Side-chain replacements in a minibinder against SsgB

The starting design is a helical minibinder of 68 residues that rests against the sporulation-specific cell division protein SsgB, mainly through helix 1, the loop after it, and helix 4. All structures and binding outcomes here come from computation, not measurement.

Target sequence: MSTDIEQFVEARLVSATPRMPSIPATLHYDRRDPFAVRMTFPAPATLEGVDVCWLFARDLLAAGLREPEGDGDVRVRPYGFDRTVLEFHAPEGAAVVHVHSREIRRFLEATSELVPLGLEHLQFDLDHGLAELMRDAC

Starting binder sequence: MTRDEAIHKVAKALMFKRLGNVSLAAEKLIAEIEDEDLDLLLPKQAKIIRKILKEVKRRLEERARRRR

Predicted structure:
């Protein structure tokens, strides 16, 4: 039984030009970190020439399909009837991509089959989670 | 209500805080944690969590006062 979900998606980058180039991206979910998802962009697709990874709440991604959500470095909102916008904010600037909403829904459905929303704690070691939180807090 | 529900409530609040991109949701969840929820956890876990929540709640109250 696999411990993770990996889904390749096409991301369309919003830029100063009217053309939105397609860049490859991957959505990841690991049931050992059941509250989180990550989206990665491979080095050839990034302006900095290195792999880029964004870690954010699964609930943020799910809620963002219906209404604008997020108040930090990752923000998600619906756009039109079939697109989802993801904004990634870093000190050097923000990147904005569009992904087909059906790809986001497919990913979330797969993660829910692995770990249902509301049952994340069954995959979660509270002692380990507390240790991670205290490391970040220092 | 149940031990499972208490564990989920606390885990979600703490992990949202860790992730940092759902700050308002994390604040709301943390504010909703009660002593009764913590009493259902292992005493060692509850002690650590109470310390964390006390500090987080203090920071949130201070931030709210500065904004108002």
């Amino acid at each position: 039984m696999s411990t993770d979900i990996e889904q390749f998606v096409e991301a369309r980058l919003v830029s100063a030009t009217p053309r939105m180039p397609s860049i490859p991206a991957t959505l990841h979910y690991d049931r050992r970190d059941p509250f989180a998802v990550r989206m990665t962009f491979p080095a050839p697709a990034t302006l900095e020439g290195v792999d880029v990874c964004w870690l954010f709440a699964r609930d943020l991604l799910a809620a963002g399909l219906r209404e604008p959500e997020g108040d930090g470095d990752v923000r998600v909102r619906p756009y039109g009837f079939d697109r989802t916008v993801l904004e990634f904010h870093a000190p050097e600037g923000a990147a904005v991509v569009h992904v087909h909403s059906r790809e986001i829904r497919r990913f979330l459905e797969a993660t829910s089959e692995l770990v249902p929303l509301g049952l994340e704690h069954l995959q979660f070691d509270l002692d380990h989670g507390l240790a991670e939180l205290m490391r970040d807090a220092c | 209500m149940t031990r499972d529900e208490a564990i989920h409530k606390v885990a979600k609040a703490l992990m949202f805080k860790r992730l940092g991109n759902v700050s308002l949701a994390a604040e709301k969840l943390i504010a909703e944690i009660e002593d009764e929820d913590l009493d259902l956890l292992l005493p060692k876990q509850a002690k650590i969590i109470r310390k964390i929540l006390k500090e987080v709640k203090r920071r949130l109250e201070e931030r709210a006062r500065r904004r108002r």

On binder helix 1, Ala11 and Met15 meet the target's Phe35 and Phe124. In the following loop, binder Asn21 hydrogen-bonds to the backbone of a target strand at Leu55 and Ala57, near the target's acidic Asp59, Asp71 and Asp73. Helix 4 covers target Leu126, Leu130 and Leu133. Each round makes replacements in the parent, meaning the best binder so far, and is compared with it.

Q: What does G20V do in the binder loop?

A: It ranks far lower, so the parent stays. Gly20 only grazes target Asp71 and Gly72, and the valine variant cannot be placed reliably. The loop may need glycine's small size or backbone freedom.

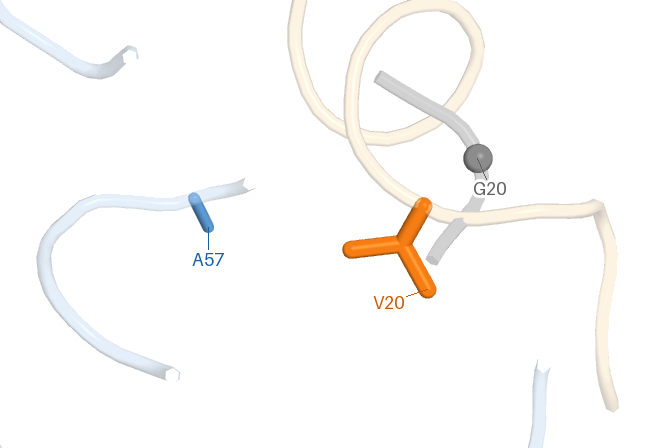
G20V near target Ala57, with the old side chain gray, the new one orange and target residues blue. The close-ups each come from a single predicted structure, whose polar contacts are dashed; the discussion ignores those that don't recur across predictions.

Q: How does K12Y fare on helix 1?

A: It brings a large predicted gain and becomes the parent. Lys12 touches target Phe35 and forms a salt bridge with target Asp59, whereas tyrosine lies against both. An aromatic ring probably covers this patch well enough to outweigh the lost charge pair.

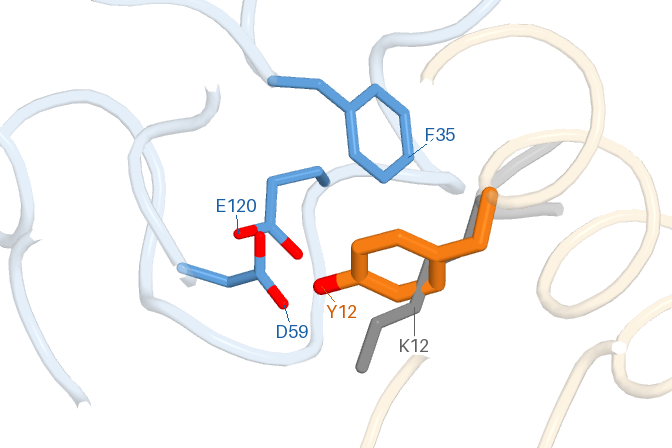
K12Y with target Phe35, Asp59 and Glu120.

Q: What follows from V22I in the loop?

A: Predicted affinity decreases, and valine stays. Val22 lightly brushes target Ala57, Asp59 and Leu60, while isoleucine sits more firmly on Ala57. The contacts do not explain the loss, though extra bulk may disturb the loop.

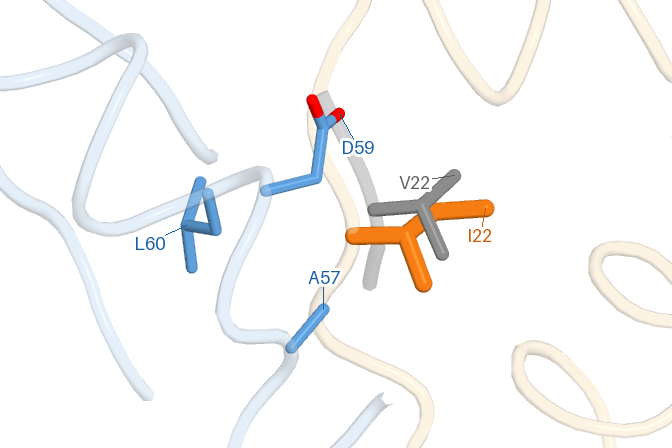
V22I with target Ala57, Asp59 and Leu60.

Q: How does L24Q on helix 2 compare?

A: It ranks about level and is not kept. Both residues touch target Glu69 and hydrogen-bond to it through their own backbone, which may be why the side chain matters little.

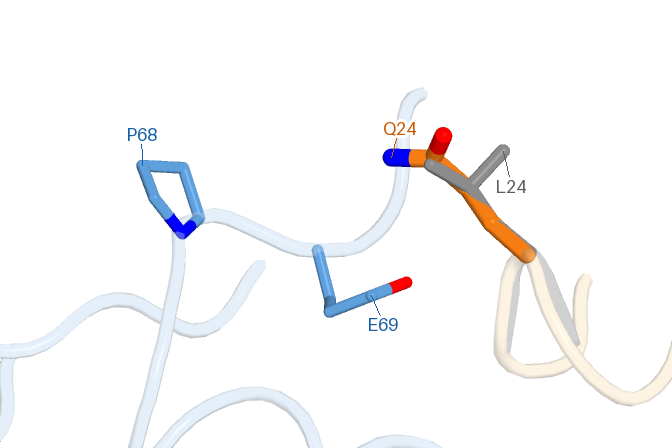
L24Q beside target Pro68 and Glu69.

Q: What happens with L14K+V22L, in helix 1 and the loop?

A: The pair ranks far worse and is dropped. Lys14 keeps leucine's contacts with target Phe124, Leu130 and Leu133 and adds a hydrogen bond to the backbone of target Leu126. Binder Leu22, like valine, makes only glancing contact. Burying a charge among hydrophobic residues is a plausible cost, but neither replacement is tested alone.

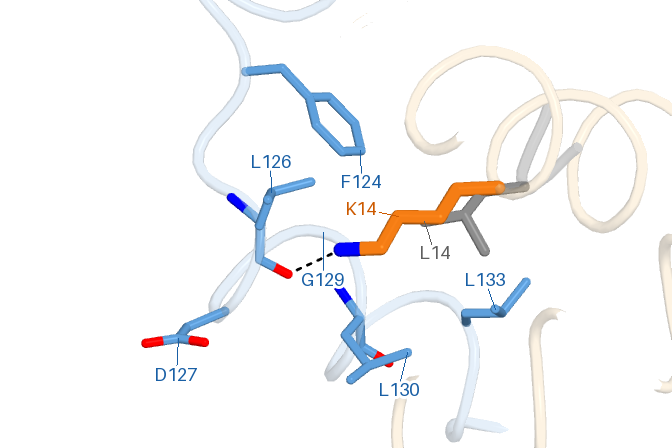
L14K among target Phe124, Leu126, Leu130 and Leu133.

Q: Where does I49V on helix 4 rank?

A: About even with the parent, which stays. Ile49 reaches target Leu126 and Leu130, and the shorter valine reaches only Leu126. That extra reach appears dispensable.

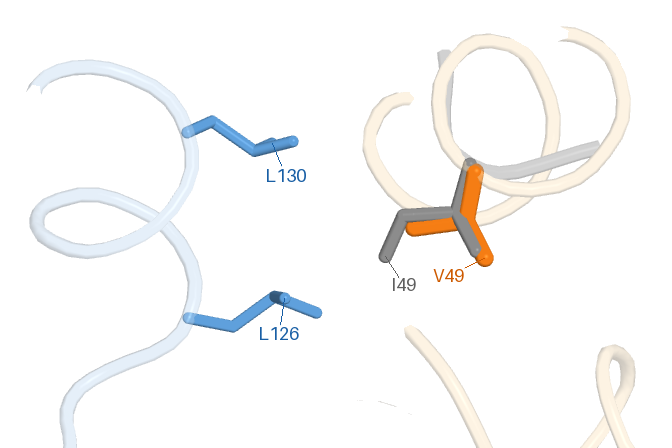
I49V with target Leu126 and Leu130.

Q: What does L14M+M15Y do on helix 1?

A: Predicted affinity is essentially unchanged, and neither is kept. Met14 retains leucine's hydrophobic contacts and extends to target Leu126 and Gly129. Tyr15 keeps methionine's contacts with target Phe35 and Phe124 and adds a hydrogen bond to target Asp33. Added contacts need not improve a design.

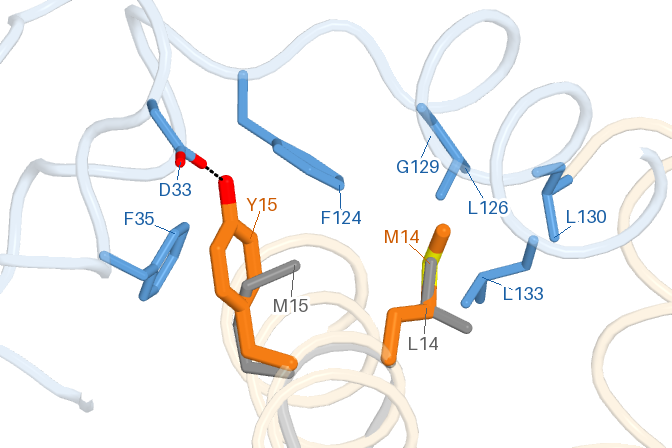
L14M+M15Y with target Asp33, Phe35, Phe124, Leu126 and Leu130.

Q: How does R63H fare on helix 4?

A: It is expected to hurt, so arginine stays. Arg63 skims target Asp71 and Gly72, while histidine hydrogen-bonds to Asp71. A positive charge near this acidic loop may be worth more than that bond.

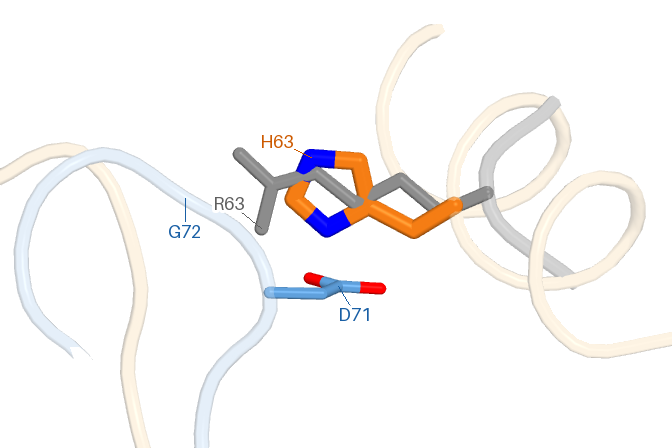
R63H near target Asp71 and Gly72.

Q: What comes of Y12K+V22F, in helix 1 and the loop?

A: A large predicted loss, and the parent stands. Lys12 keeps tyrosine's contact with target Phe35 but not with Asp59. Phe22 presses on target Phe35 and Ala57, in place of valine's light touch. The earlier K12Y round suggests that removing tyrosine is costly, but phenylalanine's share is unknown.

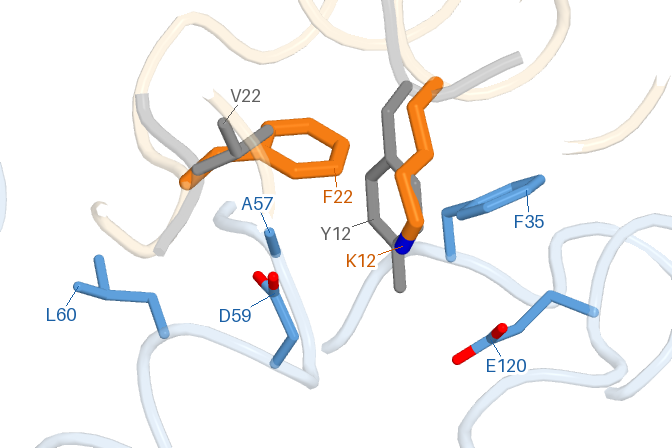
Y12K+V22F with target Phe35, Ala57 and Asp59.

Q: What is the effect of L19W on helix 1?

A: It ranks lower and is set aside. Leu19 lies along target Leu55, Phe56 and Ala57, while tryptophan meets only Leu55. Binder Leu14 and Met15 also lose target Phe124, suggesting that the large ring shifts the helix.

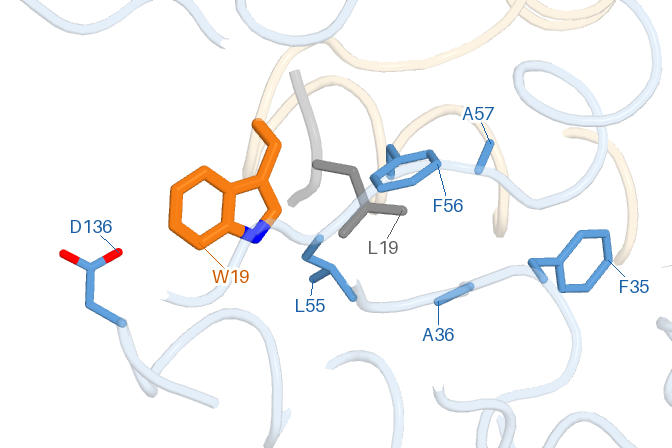
L19W with target Leu55, Phe56 and Ala57.

Q: How does H8M on helix 1 compare?

A: The ranking hardly moves, and histidine stays. Either side chain rests on target His121, so this contact does not seem to require a ring.

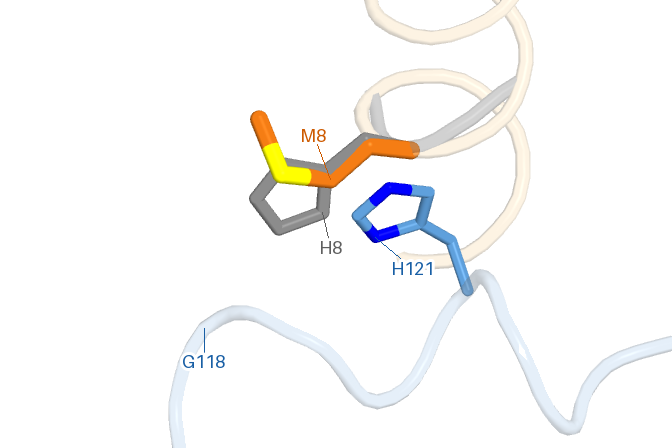
H8M beside target Gly118 and His121.

Q: What happens with N21H+Q45D, in the loop and helix 4?

A: The pair ranks worse and is not carried forward. His21 touches target Leu60 and Val74 but lacks asparagine's hydrogen bond to the Val74 backbone. Gln45 hydrogen-bonds to target Asp127, whereas Asp45 puts a like charge beside it. Either change could account for the loss.

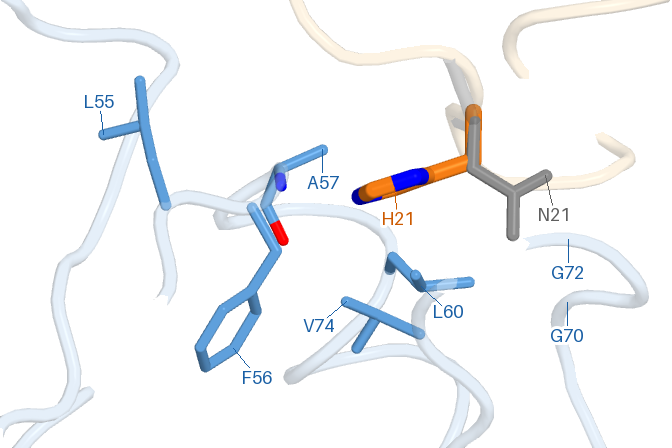
N21H with target Leu55, Ala57, Leu60 and Val74.

Q: Where does A11G+M15L on helix 1 rank?

A: Higher, and it becomes the parent. Gly11 largely gives up alanine's contacts with target Phe35 and Phe124. Leu15 keeps methionine's contact with target Phe35 but trades Phe124 for Ala57, and binder Asp4 and Ile7 now meet target His121. The helix may settle more favorably, though neither replacement can be credited alone.

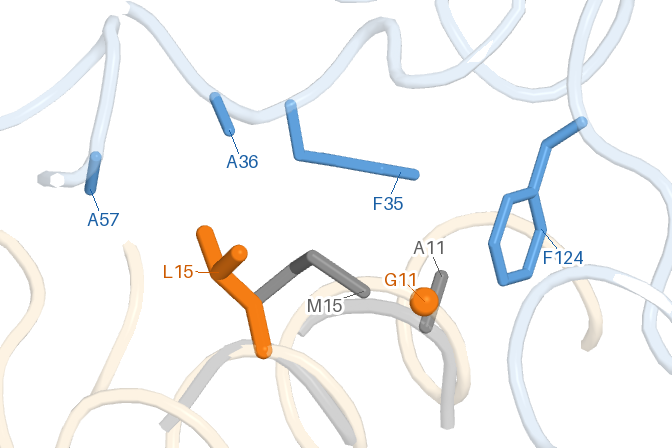
A11G+M15L with target Phe35, Ala36, Ala57 and Phe124.

Q: What does S23K do in the loop?

A: Predicted affinity decreases sharply, so serine stays. Ser23 hydrogen-bonds to target Asp59 through both side chain and backbone. Lysine loses these bonds and lies against target Asp71, while binder Asn21 loses its bond to target Val74. A precise fit seems to matter more here than a complementary charge.

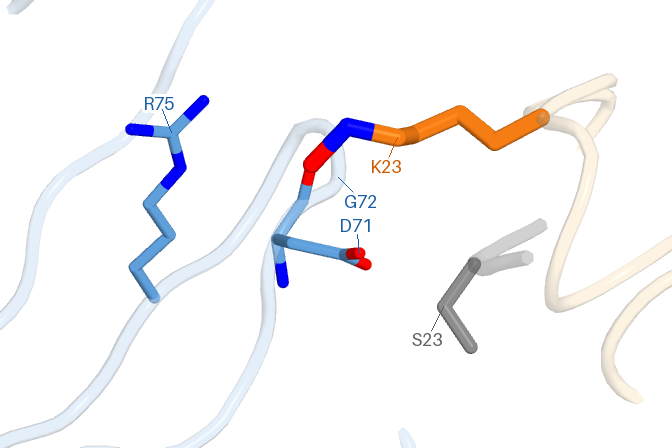
S23K, with the old binder laid onto the new pose, near target Asp71, Gly72 and Arg75.

Q: How does L15V fare on helix 1?

A: It ranks about the same, and leucine is retained. Valine keeps the contact with target Phe35 but no longer reaches Ala57, suggesting that Phe35 is the more important partner.

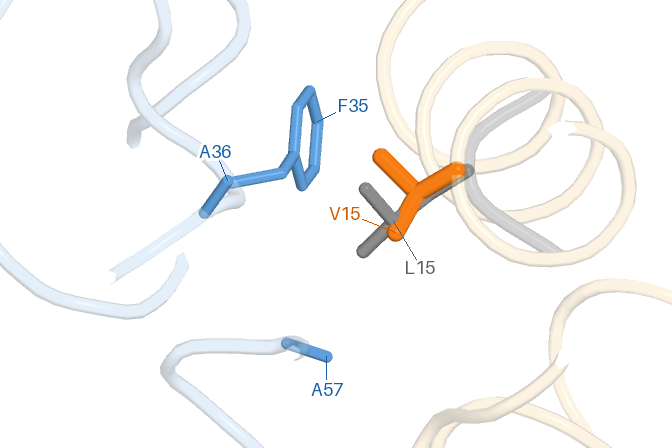
L15V with target Phe35, Ala36 and Ala57.

Q: What follows from L19S on helix 1?

A: It is expected to help and joins the parent. Leu19 touches target Leu55 and Phe56, and serine only Leu55. However, binder Leu15 gains target Ala36 and Leu55, and binder Arg18 also reaches Leu55. A small residue may let its neighbors approach the strand, which would fit the loss with tryptophan too.

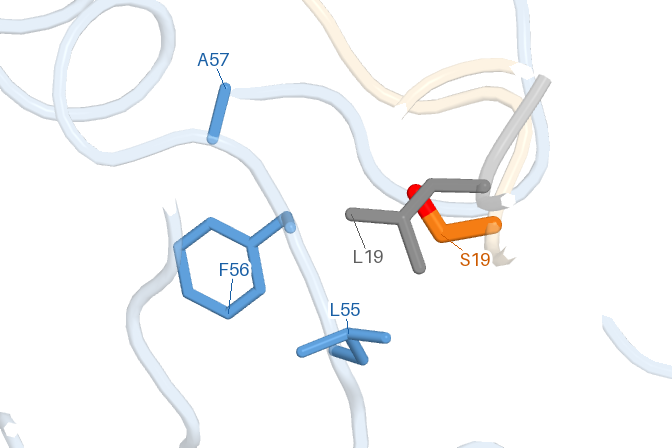
L19S with target Leu55, Phe56 and Ala57.

Q: What is the effect of N21F+S23E in the loop?

A: It ranks far lower and is discarded. Phe21 still touches target Phe56 and Val74 but loses asparagine's hydrogen bonds to the target backbone at Leu55, Asp73 and Val74. Glu23 replaces serine's bonds to target Asp59 with a nearby like charge. Both changes look unfavorable, and their effects cannot be separated.

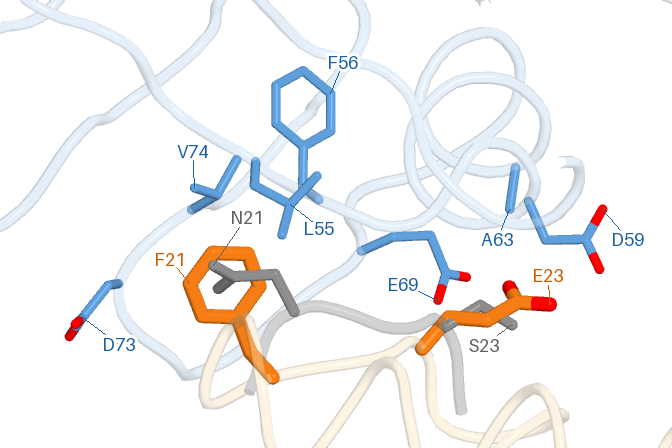
N21F+S23E with target Leu55, Phe56, Asp59, Asp73 and Val74.

The best design overall carries A11G+K12Y+M15L+L19S. It ranks far higher than the start, and its interface is predicted with confidence.

Final binder sequence: MTRDEAIHKVGYALLFKRSGNVSLAAEKLIAEIEDEDLDLLLPKQAKIIRKILKEVKRRLEERARRRR

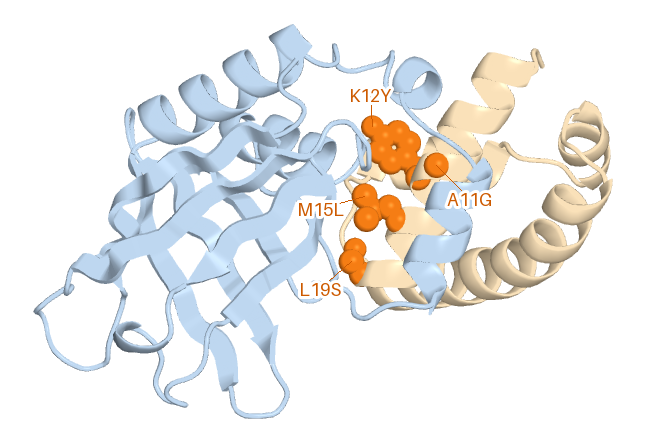
The final complex, with the target pale blue, the binder pale orange and side chains that differ from the start as orange spheres.

Against SsgB, the predictions favor a binder helix 1 with tyrosine at 12, covering target Phe35 and Asp59, and hydrophobic residues at 14 and 15, facing target Leu130 and Phe35 respectively. Glycine at 11 does well alongside leucine or valine at 15, and a small serine suits 19. On helix 4, the favored design keeps hydrophobic residues at 48, 49 and 52 against the target's leucines, glutamine at 45 for target Asp127, and arginine at 63 near target Asp71.

In the binder loop, the predictions favor Gly20, a compact Val22, Asn21 for bonding to the target backbone and Ser23 for bonding to target Asp59. They argue against added bulk from 19 through 23 and, less certainly because the evidence comes from paired replacements, against lysine at 14 or acidic residues at 23 and 45.